# Reshaping a minibinder against a Streptomyces DUF317 protein

The binder in this story covered the face of a β-sheet, together with the loops at its edges, on a DUF317 domain-containing protein from Streptomyces. That surface mixes aromatic and aliphatic side chains with serines and patches of both charges.

Target sequence, possibly one domain of the full protein: MSTMTAQMSSDGGPWRLYVVLYGETEWPTFRWELPGPVPTGAERRAVLDLLGYEVAPGAAWSWSEDSRDPDDDATATILIAAVGVRPISEGR

Starting minibinder, 86 residues: SLPYLYRLRRKLEKHLRRLKREGRSEDEIELAENLIDLLEMVIGVVEYYEERGEEESEDEYERIMPALLAIRYQFKKQIREWRASQ

The two are predicted to dock like this:
């Protein structure tokens, strides 16, 4: 069973969560409607389930930061969380 | 910007060559190759708009920004892991 990566990110606006699919131009994505606090673990799992995925066994969310302009750290901070995921599989 | 993206491509290509030279796992090498492929897509989109003197549409921005963030996140992670193994 292949493990993929899901990411959740925000630049201070609404959060979005997406599953990274190399070789595809469109990725499963959910966008929260309004800016707000970091989605809870339960909220993230619910969104992943809606997208057809689950957190892989033993995987944990990992956090990182970036700048909107990677060459200018005075630009908006982007927060990124990532986790190993797998497709929801029946009876596996 | 294009100059930044070209620099990132060079860094990823050097990193991929290093992974191969050191005999790193096939999974690590495949990921680095996937990141380069994804970056080529991002570069292609940005080059298209730069040549026309236009800005990316909201739809194109919504596509390329997650891709760029994924590339940067995974590349930083691979660099961290490589350094930790030295």

The binder's third helix lay across the sheet, its second met the target's Y22 and W27, and its first reached the target's loop at P70 and D71. The structures and binding effects below may be plausible, but all were computed and none measured. Each step mutated the reference, meaning the best design so far, and only improvements were carried forward.

## 1. N34→V

With N34→V in the second helix, predicted binding was weaker. Valine packed against the target's Y22, as asparagine had, while a hydrogen bond from the binder's Y61 to the target's R68 disappeared. Valine's branched side chain is a poor fit for helices, which may have contributed.

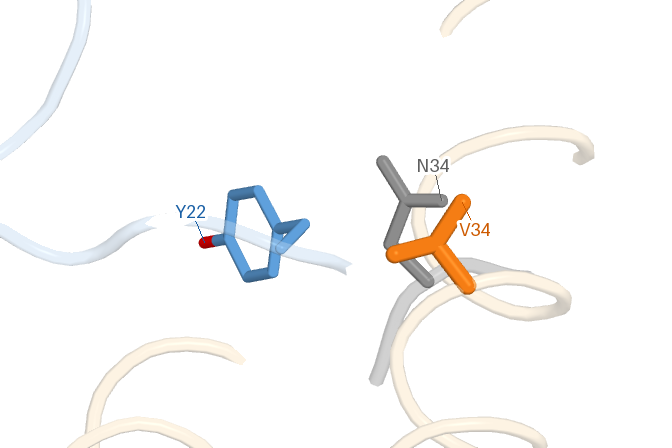
N34→V beside the target's Y22, with the old side chain in gray, the new one in orange and target residues in blue. Here and below, any dashes link polar atoms that lie close in one sampled model; some don't hold up in repeat predictions, and the text doesn't count them.

## 2. L69→F/Y73→H

Computed binding went down with L69→F/Y73→H, both in the third helix. Phenylalanine extended leucine's contact with the target's I78 to S9 and I80. Histidine, however, kept only the target's A82, giving up tyrosine's packing on S64 and hydrogen bond to S62. Either mutation could have been responsible.

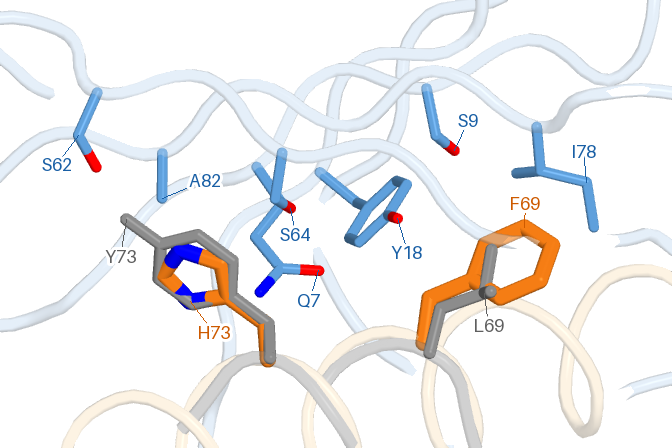
L69→F/Y73→H near the target's S9, S62, S64, I78 and A82.

## 3. Y73→H

On its own, Y73→H was predicted to bind far more weakly. The variant could not be placed reliably on the target, suggesting that the smaller ring was a poor substitute for tyrosine over the target's S62, S64 and A82. By comparison, L69→F seems to have cushioned the loss in step 2.

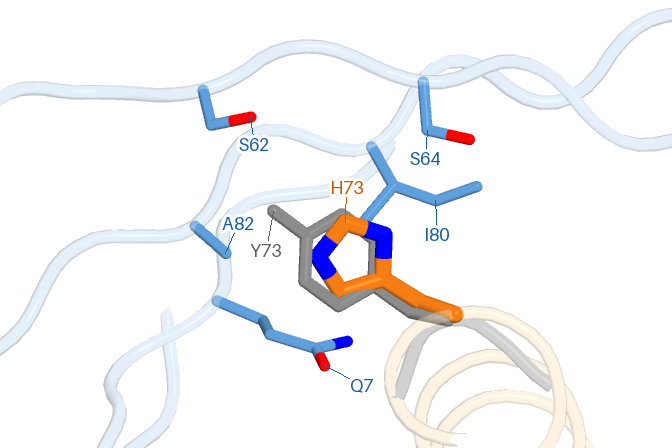
Y73→H, laid onto the reference pose, by the target's S62, S64 and A82.

## 4. A67→E

A67→E was expected to make a much weaker binder. This third-helix alanine had just grazed the target's W27, and with glutamate no dependable binding pose emerged. There may have been too little room, or too little water, for a carboxylate beside that ring.

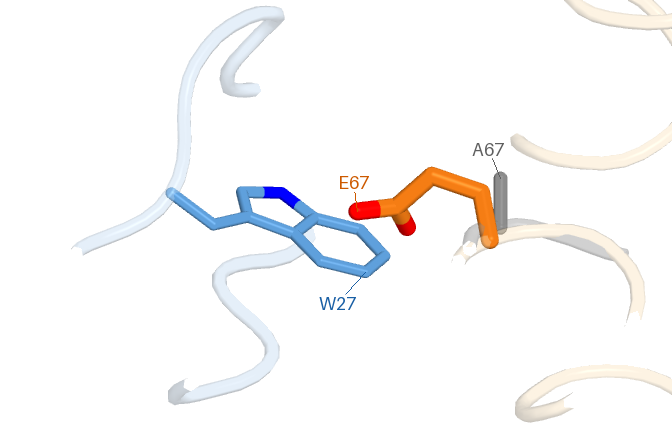
A67→E, laid onto the reference pose, next to the target's W27.

## 5. N34→W

Predicted binding weakened with N34→W. Where asparagine had touched only the target's Y22, tryptophan also reached V20, L21, G23 and W27. But the binder's L31, L35 and L38 all lost their packing on that tyrosine, so the bulky ring apparently made its contacts at its neighbours' expense.

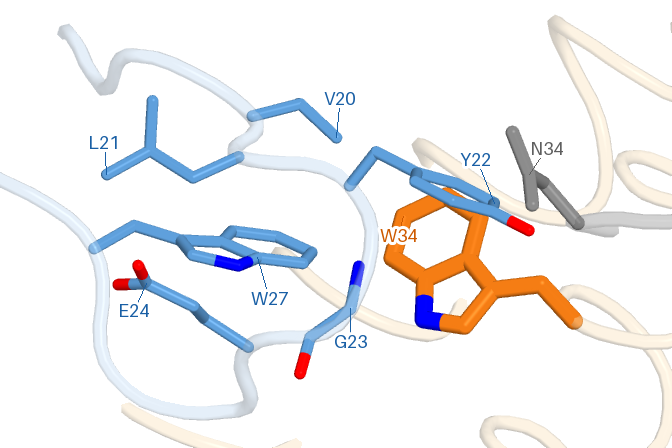
N34→W among the target's V20, L21, Y22, G23 and W27.

## 6. N34→H/P66→N

N34→H/P66→N was predicted to bind more tightly and became the reference. Histidine maintained the contact with the target's Y22. In the third helix, proline had rested on the target's Y18 and W27; asparagine kept Y18 and added a hydrogen bond to R16. The binder's A67 also settled against the target's W27.

Removing proline restores a backbone hydrogen-bond donor and may have steadied the helix, though neither mutation was tested alone.

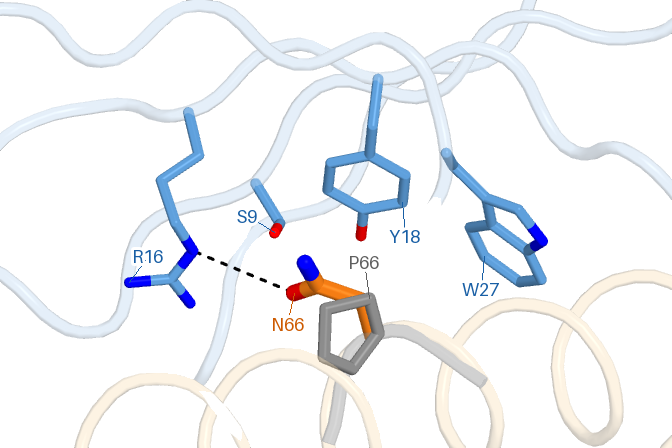
P66→N near the target's R16, Y18 and W27.

## 7. M41→L

Computed binding went up with M41→L, which was carried forward. Both side chains packed from the second helix onto the target's loop at G23 and E24, so the contacts did not explain the gain. Leucine is less flexible than methionine and may give up less freedom on binding.

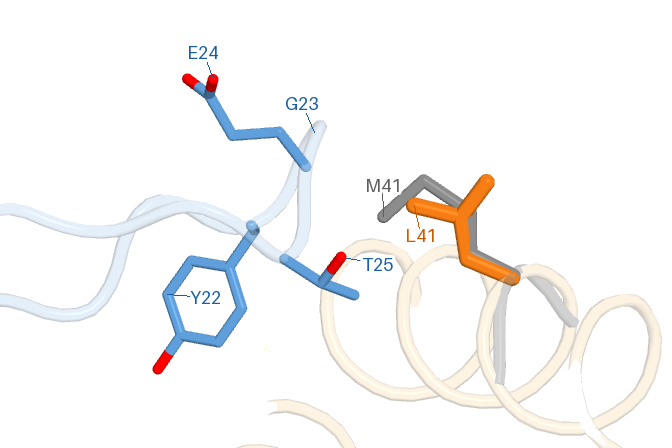
M41→L against the target's G23 and E24.

## 8. M65→R/Q74→E

The third-helix pair M65→R/Q74→E gave stronger predicted binding and joined the reference. Methionine had only brushed the target's R68, whereas arginine donated a hydrogen bond to the target's S9. Glutamate, like glutamine before it, hardly touched the target's T5 and Y22. The new bond is an attractive explanation, but the two mutations were not separated.

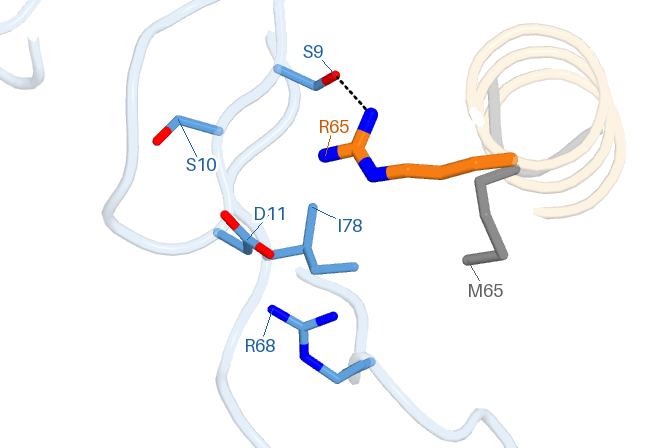
M65→R near the target's S9, D11 and R68.

## 9. A67→F/A70→S

A67→F/A70→S was expected to be a weaker binder. Phenylalanine added the target's T25 to alanine's contact with W27, while serine kept W27 but lost V20. The binder's R65 also lost its bond to the target's S9. Extra bulk at one position or a hydroxyl at the other may have disturbed a close, nonpolar fit.

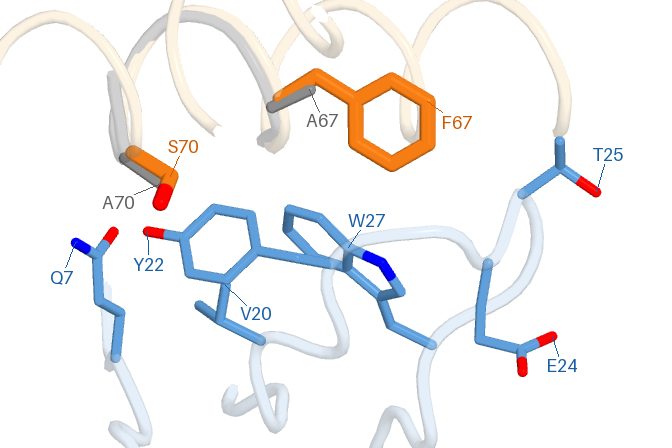
A67→F/A70→S by the target's V20, T25 and W27.

## 10. R72→E

Reversing a third-helix charge with R72→E lowered computed binding. Arginine had packed on the target's P70 and formed a salt bridge with its D66. Glutamate put a negative charge beside that aspartate instead, a likely source of repulsion. The binder's K76 picked up a salt bridge to the same residue, which evidently did not compensate.

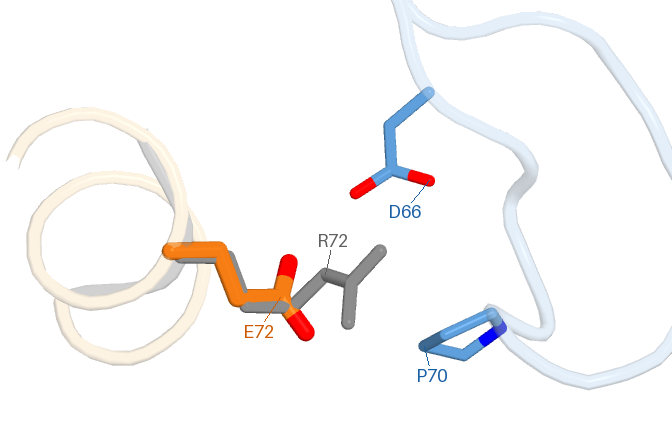
R72→E facing the target's D66 and P70.

## 11. L31→Q/K76→L

Predicted binding was far weaker with L31→Q/K76→L, and the complex could no longer be modelled convincingly. The binder's L31 had packed on the target's Y22, and its K76 had hydrogen-bonded to the backbone of the target's E65. Glutamine is less suited to the first job and a leucine side chain cannot do the second, so either could have hurt.

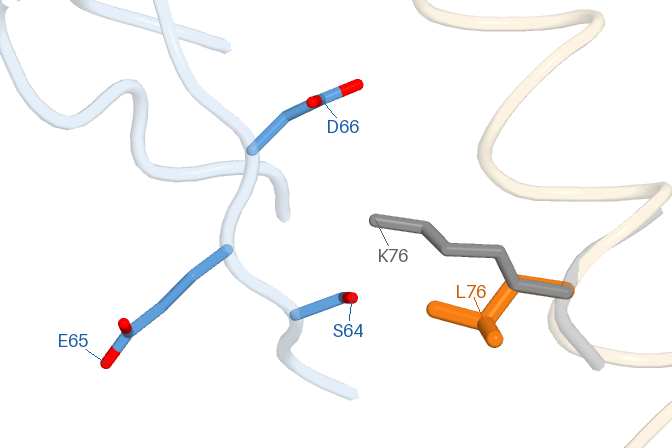
K76→L, laid onto the reference pose, near the target's S64, E65 and D66.

## 12. Y73→T

Y73→T sent computed binding sharply down. Tyrosine had packed on the target's S64 and A82, but threonine only skimmed Q7, S64 and I80. The binder's L69 and R72 also lost their packing on the target's D66. A side chain this short probably left the helix poorly supported on the sheet.

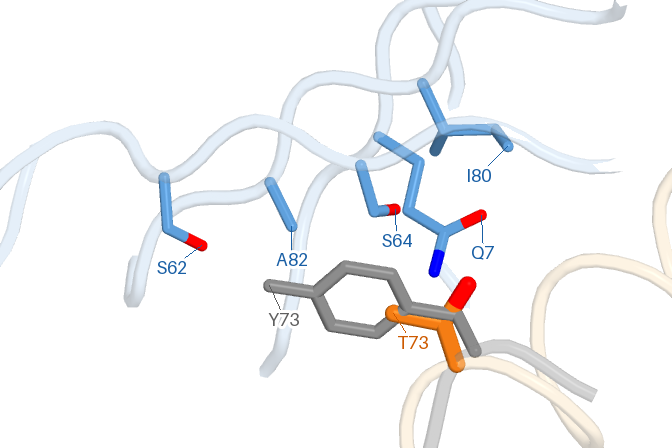
Y73→T over the target's Q7, S64, I80 and A82.

## 13. Y61→M/E74→R

The variant Y61→M/E74→R was predicted to bind much more weakly, and its position on the target was uncertain. In the reference, the binder's Y61 had no consistent target contact and its E74 only grazed the target's T5 and Y22. The contacts therefore offered no explanation, although effects on the binder's own fold or charge are possible.

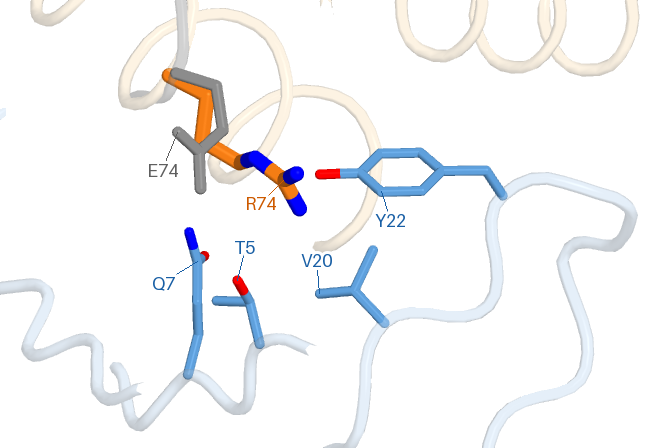
E74→R, laid onto the reference pose, near the target's T5 and Y22.

## 14. Y4→K/Y73→L

With Y4→K/Y73→L, the design was expected to be a weaker binder. In the first helix, lysine exchanged tyrosine's packing on the target's P70 and D71 for salt bridges to D69 and D71. Leucine at binder position 73 only brushed the target's Q7, S64, I80 and A82. Hydrophobicity alone did not seem to replace the ring, though the lysine's share in the result is unknown.

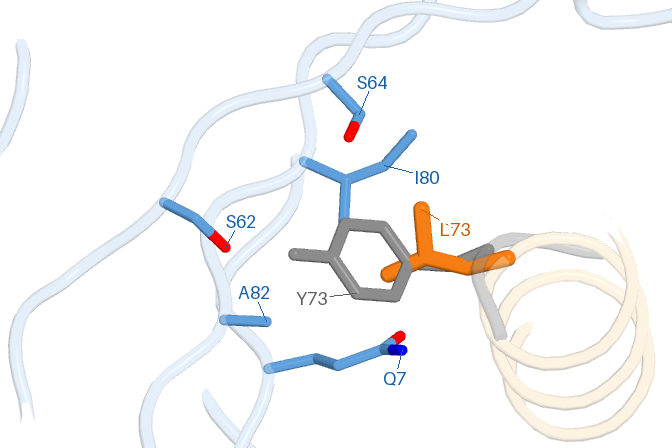
Y73→L above the target's Q7, S64, I80 and A82.

## 15. L35→M

L35→M left predicted binding about the same, and leucine stayed. It had packed from the second helix on the target's Y22, which methionine touched only lightly. This contact appeared to tolerate some loosening.

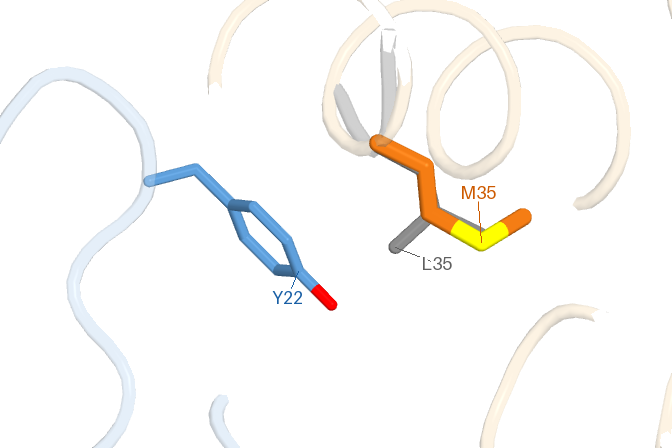
L35→M beside the target's Y22.

## 16. L38→R/L41→H

Computed binding fell steeply with L38→R/L41→H. Arginine kept leucine's contact with the target's Y22 but lost W27, and histidine shifted from the target's E24 to T25. Together they made a nonpolar stretch of the second helix polar, probably a poor match for the target's rings.

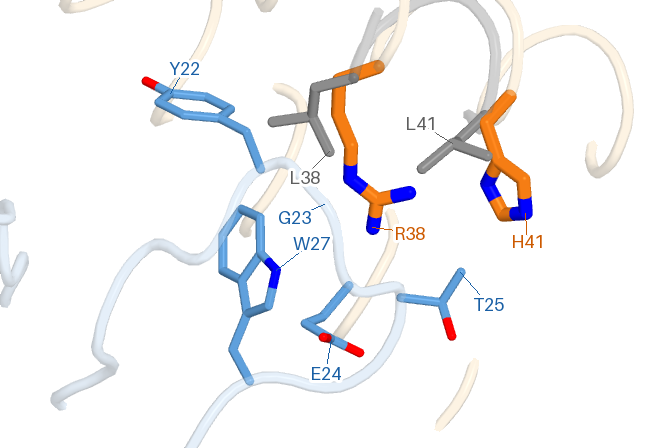
L38→R/L41→H along the target's Y22, E24, T25 and W27.

## 17. A67→L/L69→N

A67→L/L69→N was predicted to bind far more weakly. Leucine at binder position 67 reached the target's T25 as well as W27. Asparagine traded the old leucine's contacts with the target's D66 and I78 for I80. The binder's R65 left the target's S9 and sat near the like-charged R68. Crowding, lost hydrophobic packing or both may have shifted the helix.

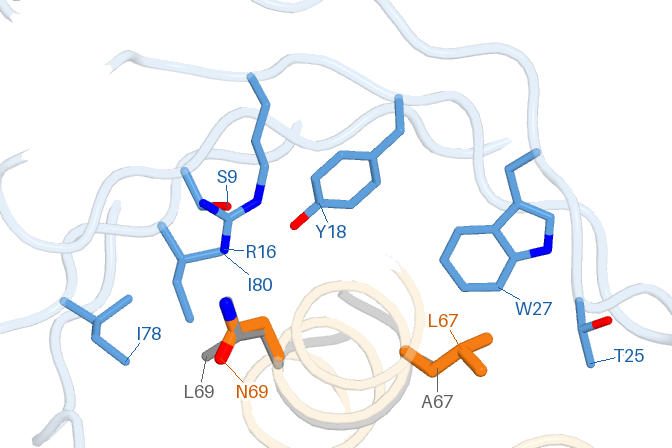
A67→L/L69→N near the target's T25, W27, I78 and I80.

## 18. N66→D/Y73→E

Predicted binding was much weaker with N66→D/Y73→E. Aspartate retained asparagine's packing on the target's Y18 and W27 and formed a salt bridge with R16. Glutamate hydrogen-bonded to the target's S64, but lost tyrosine's contact with A82 and lay close to the target's negative D66. The other results at position 73 make glutamate the likelier cause.

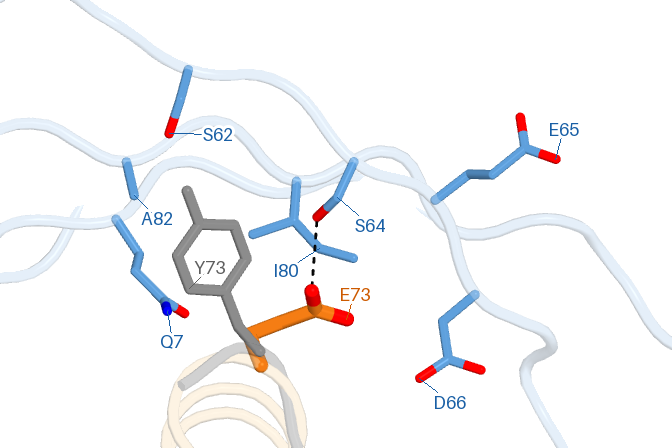
Y73→E near the target's S64, D66, I80 and A82.

## The final design

The best design was the reference from step 8, carrying N34→H/M41→L/M65→R/P66→N/Q74→E. It was predicted to bind far more tightly than the start, with a confidently modelled interface.

Final sequence: SLPYLYRLRRKLEKHLRRLKREGRSEDEIELAEHLIDLLELVIGVVEYYEERGEEESEDEYERIRNALLAIRYEFKKQIREWRASQ

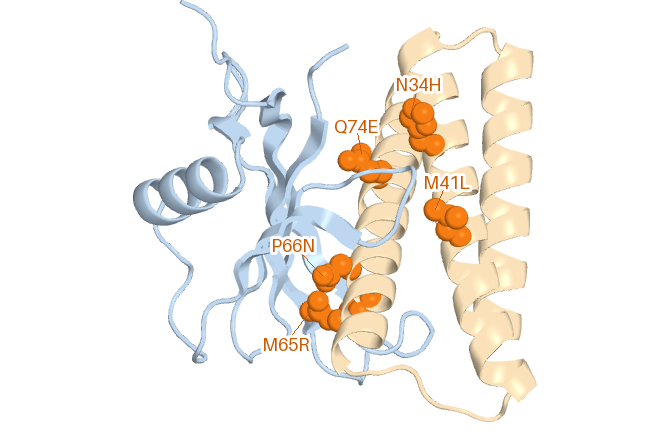
The final complex, with the target in pale blue, the binder in pale orange and the mutated side chains as orange spheres.

## What this target wants

The predictions favor tyrosine at binder position 73, over the target's S64 and A82. Every variant that replaced it fared worse. They also favor small alanines at binder positions 67 and 70 against the target's W27, and a hydrophobic residue at 69 over the target's I78.

On the second helix, the favored arrangement has leucines at 31, 35 and 38 around the target's Y22, with methionine tolerated at 35, and another leucine at 41 against the adjoining loop. Histidine at 34 and asparagine at 66 helped as a pair, as did arginine at 65 and glutamate at 74.

Around this core, the modelled charges are complementary. The binder's R72 and R7 meet the target's D66 and D71, while its D59 and E62 face the basic patch formed by the target's R16 and R31. The binder's K76 adds a hydrogen bond to the target's backbone.

The predictions argue against acidic residues near the target's D66, charges beside its W27, and bulky side chains that gain contacts by displacing their neighbours.